# Side-chain edits at a nanobody interface with ApaG

The nanobody covers a surface of the bacterial protein ApaG built from β-strands and adjoining loops, where aliphatic and aromatic side chains lie among polar and charged ones. All structures and binding outcomes here are computed, and none has been measured.

Target sequence: MAADHEYSATTRSIMVAVRPFYVDDQSSPEDGQFVFAYRIRIENHGDETVQLRARHWRIIDGLGRLQEVRGAGVVGEQPVLAPGESFEYTSGAPLTTPSGIMGGSYQMESAGGETFEVQIPTFSLDSPHATHTIN

Starting binder sequence: EVQLVESGGGLVQPGGSLTLSCAASGSIFTASTLAWYRQAPGKKRELVAGIDILGTPRYADSVKGRFTISRDNAKNSVYLQMNSLRAEDTAVYYCAVISRFEADPSHWGQGTLVTVSS

Predicted starting complex, target first:
Amino acid sequence: MAADHEYSATTRSIMVAVRPFYVDDQSSPEDGQFVFAYRIRIENHGDETVQLRARHWRIIDGLGRLQEVRGAGVVGEQPVLAPGESFEYTSGAPLTTPSGIMGGSYQMESAGGETFEVQIPTFSLDSPHATHTIN
Amino acid sequence: EVQLVESGGGLVQPGGSLTLSCAASGSIFTASTLAWYRQAPGKKRELVAGIDILGTPRYADSVKGRFTISRDNAKNSVYLQMNSLRAEDTAVYYCAVISRFEADPSHWGQGTLVTVSS
């Protein structure tokens, strides 16, 4: 079983935890298809209600190629987090290399209308095929 | 070619049940969150239910306990079981694929009309 590694970062009392997984049954290494999932938990430990408005991802594959993604919300939602509340979601990260690195930020909006960035910890995407070249 | 095909809509009495189905091409199904949205006349399209790559469901508060989303990866399909239907569930229901990293759905079906009336 792959190690259950959790990455975390906290910005303005908003904690973001990430658990990446390799998804063997949706991958095809011989075809250069490596599917990962990442489960994210966002916890509001502050004293102010916040709403997640947007996300920004930076993805670096095993060949050093950078992809950036920006968009509204996460998985079709813009969750509102009162003090003490949390939100979890899982999304997919298909790569054409057996490993990669992801990180980024969420744009949050406070109840007073202020926007600010919350860091997503940088995490690695690792598969059992990282030492095996697919030709 | 990328395609989502919904089926199963129709006219049903309050308290009744319907099952919606959505078949997707394999190329857009892999690594995706799948979702059902609905749009009632004069309203914004709203998320009804989603199911992630690991099969974990999420529901809008208005449908919790009444609707069940499921996915069948072998058939590239997603389903919505709708029970205890109410007049306010009347809408066009859309199957959607939320690709990795995207907030909004990247692919939509044509929609299937569900009408709940006595």

Numbering is sequential along each chain and follows no antibody scheme. Each round edits the reference, the best design so far, and is compared with it.

## 1. Arg100 to Pro

The binder is modified through Arg100 to Pro, and its predicted affinity rises sharply. Both residues rest against target Pro94, so contacts do not explain the gain. Proline restricts the backbone and may hold CDR3 in a suitable shape. This variant becomes the reference.

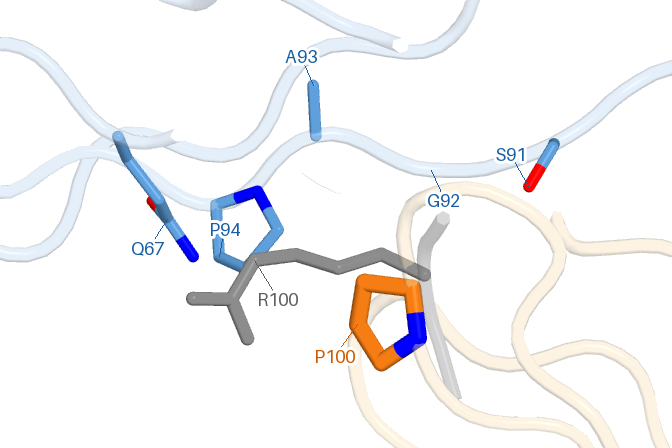
Arg100 to Pro, with the old side chain gray, the new one orange, and target residues including Gly92, Ala93 and Pro94 blue. Only one of the repeated predictions is pictured each time, with dashes for its possible hydrogen bonds; only those that persist from model to model count as bonds in the text.

## 2. Ala31 to Gly and Arg58 to Leu

With Ala31 to Gly and Arg58 to Leu in place, the binder is predicted to underperform the reference. In CDR1, Gly31 keeps a backbone hydrogen bond to target Gln26 but leaves Pro94. In CDR2, Arg58 forms a salt bridge with target Glu77, lies against Phe87 and hydrogen-bonds to the Glu88 backbone, whereas leucine makes no lasting contact. Either edit may be responsible, and neither is kept.

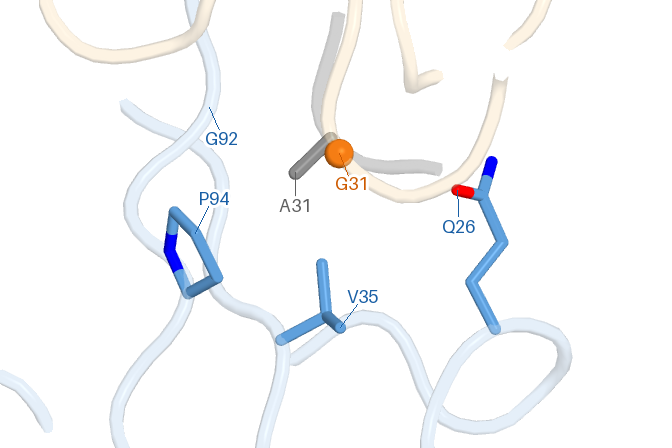
Ala31 to Gly, with target Gln26, Val35, Gly92 and Pro94.

## 3. Phe101 to Thr

Phe101 to Thr has essentially no expected effect on affinity. In CDR3, phenylalanine contacts target Ile59, Val69, Ala93, Pro94 and Met102, and its backbone bonds to Arg55 and Gly92. Threonine touches only target Gln67 and Pro94. The contacts do not explain why this loss is tolerated. The reference retains Phe101.

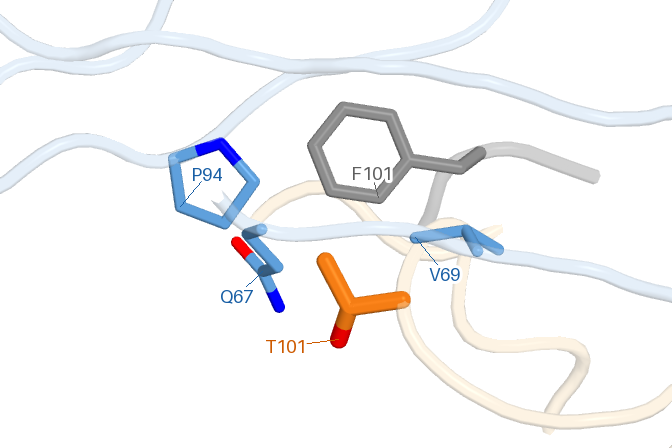
Phe101 to Thr, with the old binder laid onto the new pose beside target Gln67, Val69 and Pro94.

## 4. Ala31 to Leu

Carrying Ala31 to Leu, the binder forms a modelled interaction far weaker than that of the reference. Leucine reaches target Val35 but gives up both the Pro94 contact and the backbone hydrogen bond to Gln26. Its bulk may displace CDR1. Ala31 stays.

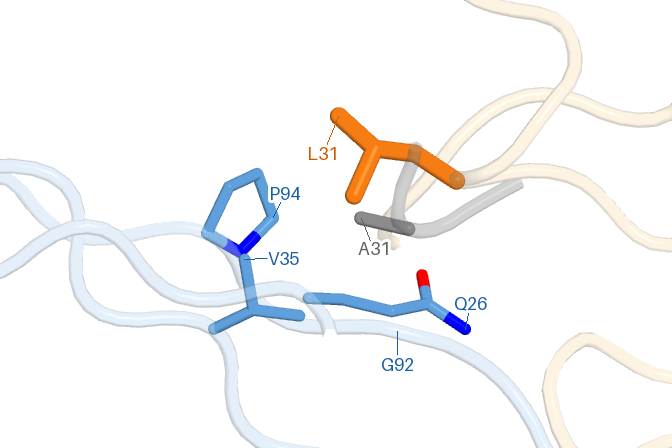
Ala31 to Leu, with target Gln26, Val35, Gly92 and Pro94.

## 5. Glu102 to Gln

With Glu102 to Gln, predicted binding holds steady. This CDR3 glutamate has extensive contacts, including hydrogen bonds to target Tyr38, Trp57 and Tyr89. The neutral glutamine keeps only a backbone bond to target Arg55. A new backbone bond between binder Ala103 and target Gly76 may compensate. The reference is unchanged.

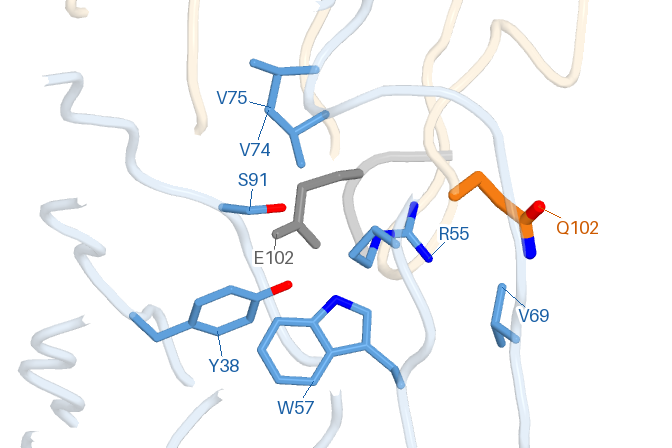
Glu102 to Gln, with target residues including Tyr38, Arg55 and Trp57.

## 6. Phe101 to Asn

The Phe101 to Asn variant looks like a worse binder than the reference in the predictions. Asparagine hydrogen-bonds to target Tyr38 and, through its backbone, to Arg55 and Ser91, but retains only Val69 of the ring's nonpolar partners. Because threonine is tolerated, losing the ring is an insufficient explanation. The more polar amide may suit this hydrophobic patch less well. The edit is dropped.

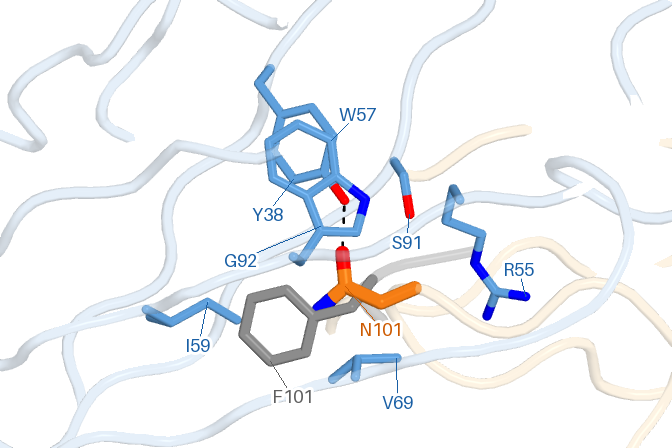
Phe101 to Asn, with target residues including Tyr38, Arg55, Val69 and Ser91.

## 7. Ala31 to Ser and Arg58 to Lys

The binder is modified through Ala31 to Ser and Arg58 to Lys, and its computed affinity falls. Serine loses alanine's contacts and only grazes target Gln26 and Val35. Lysine, still positive, preserves the bonds to target Glu77 and Glu88 but not the Phe87 contact. The two effects cannot be separated, and both edits are dropped.

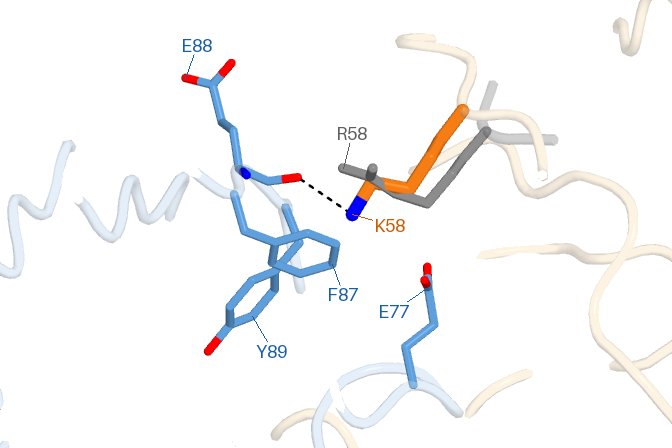
Arg58 to Lys, with target Glu77, Phe87, Glu88 and Tyr89.

## 8. Ala103 to Gly

With Ala103 to Gly in place, the binder is predicted to outbind the reference by a wide margin. Alanine only brushes target Arg55, whereas glycine forms a backbone-to-backbone hydrogen bond with target Gly76. Nearby, binder Glu102 trades its contacts with target Tyr38 for a salt bridge to Arg55. Binder Phe101 gains target Gln67 and loses its bond to Gly92. Glycine's flexibility may let CDR3 settle against the target loop. The edit joins Pro100 in the reference.

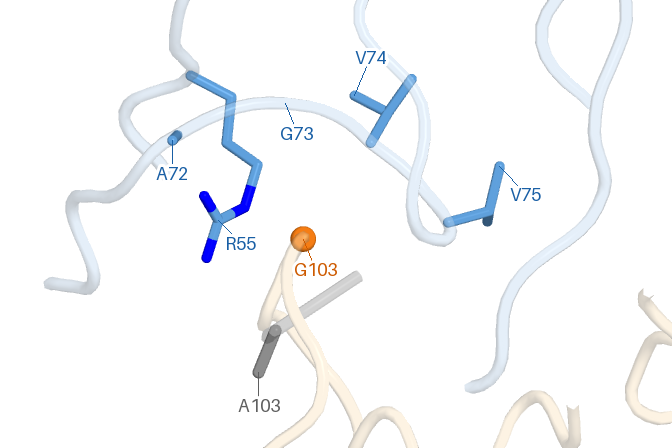
Ala103 to Gly, with target Arg55 and Ala72 through Val75.

## 9. Ile53 to Gln

The expected effect of Ile53 to Gln on affinity is strongly detrimental. In CDR2, isoleucine lies against target Gln26 and Gly92, and its backbone hydrogen-bonds to Gln26. Glutamine touches target Ser91 and Gly92 but loses Gln26, and the salt bridge from binder Glu102 also disappears. A compact, branched side chain probably fits better. Ile53 stays.

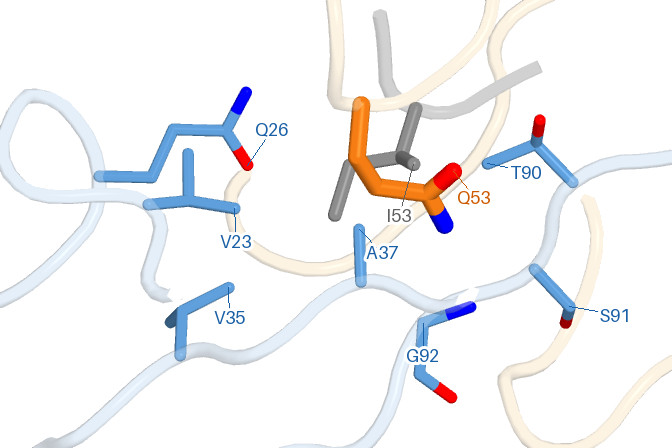
Ile53 to Gln, with target residues including Gln26, Ser91 and Gly92.

## 10. Arg58 to Tyr

Carrying Arg58 to Tyr, the binder forms a weaker modelled interaction than the reference does. In the current reference, arginine pairs with target Glu77, rests on Val75 and hydrogen-bonds to its backbone. Tyrosine scarcely meets either residue, suggesting that a neutral ring cannot replace the long, charged side chain. The edit is dropped.

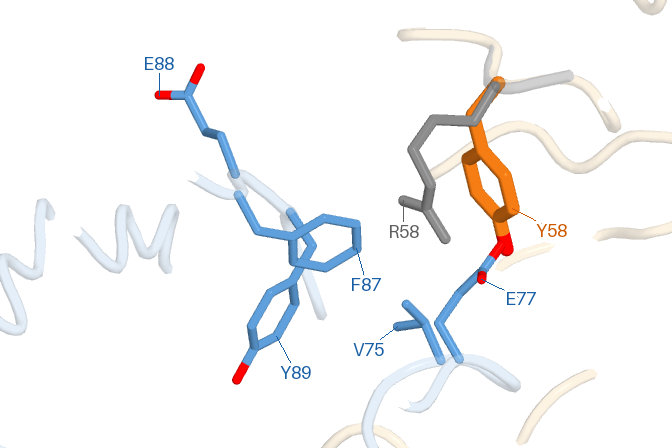
Arg58 to Tyr, with target residues including Val75, Glu77 and Phe87.

## 11. Ala31 to Gly

With Ala31 to Gly alone, predicted binding weakens. Glycine makes a backbone hydrogen bond to target Gln26, which alanine lacks in the current reference, but loses Pro94. The alanine methyl may both supply that contact and steady CDR1. The reference is unchanged.

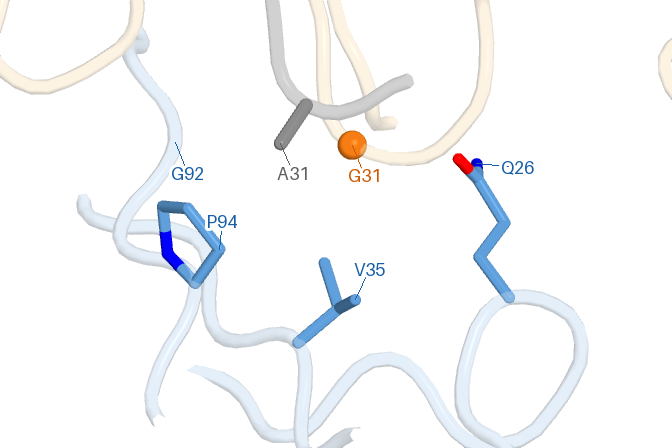
Ala31 to Gly, with target Gln26, Val35, Gly92 and Pro94.

## 12. Thr33 to Leu and Gly103 to Ile

The variant with Thr33 to Leu and Gly103 to Ile looks, by computation, like a far worse binder than the reference. In CDR1, leucine sits against target Val75, which threonine only skims. Ile103 reaches target Val69 but loses the backbone bond to Gly76. A β-branched residue may disfavor the conformation that glycine permits, although neither edit is isolated. Neither is kept.

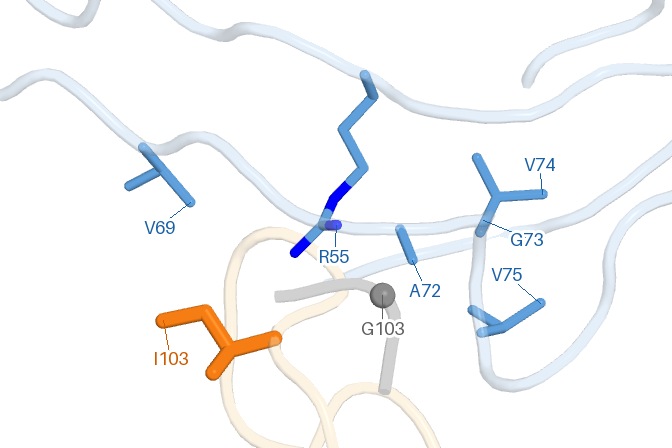
Gly103 to Ile, with target Arg55, Val69 and Ala72 through Val75.

## 13. Ala31 to Tyr

The binder is modified through Ala31 to Tyr, and its predicted affinity falls steeply. Tyrosine keeps target Pro94 and adds Val35, while binder Phe101 loses target Gln67. These contacts hardly explain so large a fall, but together with the leucine result it suggests limited room. Ala31 stays.

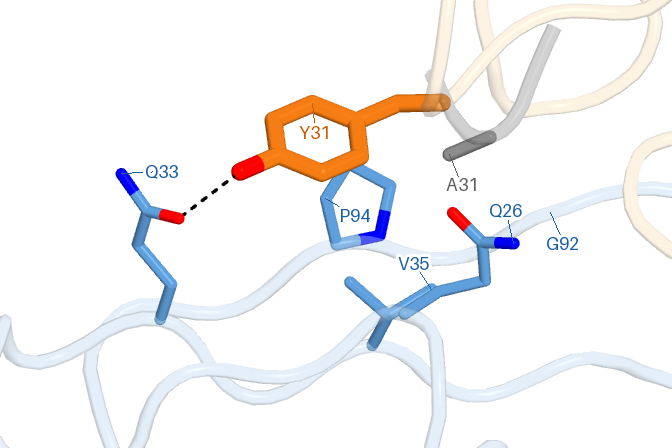
Ala31 to Tyr, with target residues including Gln26, Val35 and Pro94.

## 14. Arg58 to Thr

With Arg58 to Thr in place, the binder is expected to underperform the reference. Threonine loses arginine's hold on target Val75 and Glu77 and finds no stable partner. As with tyrosine, the missing salt bridge is a plausible cause. Arg58 stays.

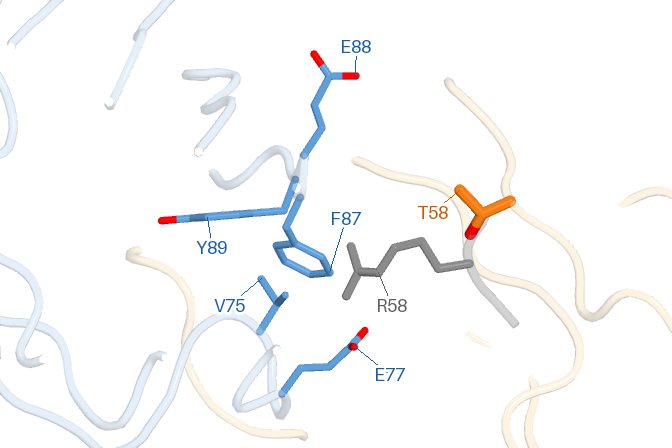
Arg58 to Thr, with target residues including Val75, Glu77 and Glu88.

## 15. Ser99 to Glu and Asp104 to Glu

The computed effect of Ser99 to Glu and Asp104 to Glu on affinity is beneficial. Binder position 99 has no persistent target contact before or after. The longer Glu104 rests against target Ala72, which aspartate barely reaches. That contact may help, but the gain cannot be assigned to either CDR3 edit alone. Both enter the reference.

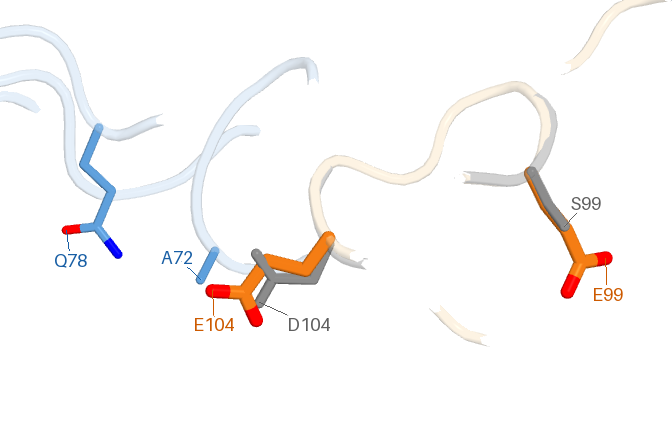
Ser99 to Glu and Asp104 to Glu, with target Ala72 and Gln78.

## 16. Ile53 to Tyr

Carrying Ile53 to Tyr, the binder forms a predicted interaction far weaker than that of the reference. The ring spreads over target Val23, Gln26, Val35 and Ala37, but the Gly92 contact and the backbone bond to Gln26 are lost. Glutamine at this position also loses that bond, suggesting that isoleucine helps place the CDR2 backbone. The edit is dropped.

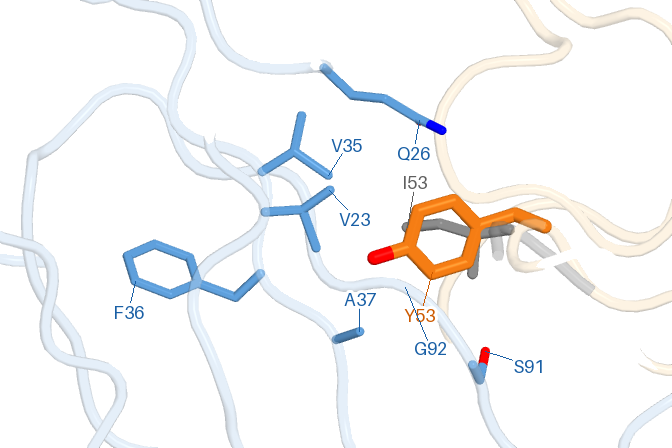
Ile53 to Tyr, with target residues including Val23, Gln26, Val35 and Ala37.

## What the predictions favor

The best design overall comes from round 15 and carries Arg100 to Pro, Ala103 to Gly, Ser99 to Glu and Asp104 to Glu. It is predicted to bind far better than the start, and its interface is modelled with confidence.

Final binder sequence: EVQLVESGGGLVQPGGSLTLSCAASGSIFTASTLAWYRQAPGKKRELVAGIDILGTPRYADSVKGRFTISRDNAKNSVYLQMNSLRAEDTAVYYCAVIEPFEGEPSHWGQGTLVTVSS

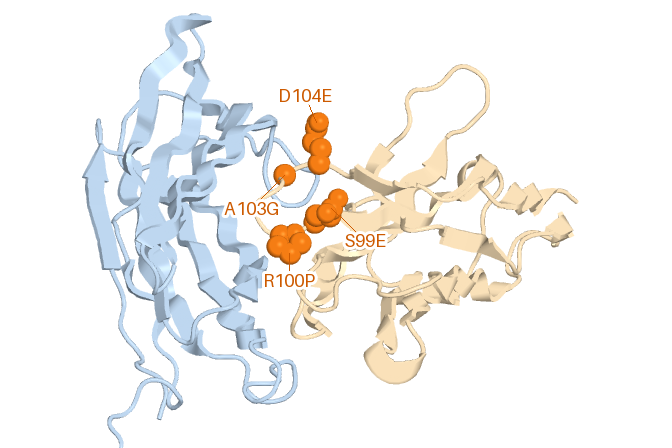
The final complex, with the target pale blue, the binder pale orange and the side chains that differ from the start as orange spheres.

The largest predicted gains come from binder Pro100, against target Pro94, and binder Gly103, bonded to target Gly76, both probably acting through CDR3 shape. Binder Glu99 and Glu104 are favored as a pair. Binder Phe101 covers the target's hydrophobic patch and binder Glu102 pairs with target Arg55, although threonine and glutamine, respectively, are tolerated in an earlier reference.

Outside CDR3, the predictions favor a small alanine at binder position 31 beside target Pro94, a branched isoleucine at 53 against target Gln26 and Gly92, and a long, positive arginine at 58 reaching target Glu77. They argue against glycine or bulky residues at 31, glutamine or tyrosine at 53, the neutral replacements tried at 58, and asparagine at 101, even where these bring new contacts.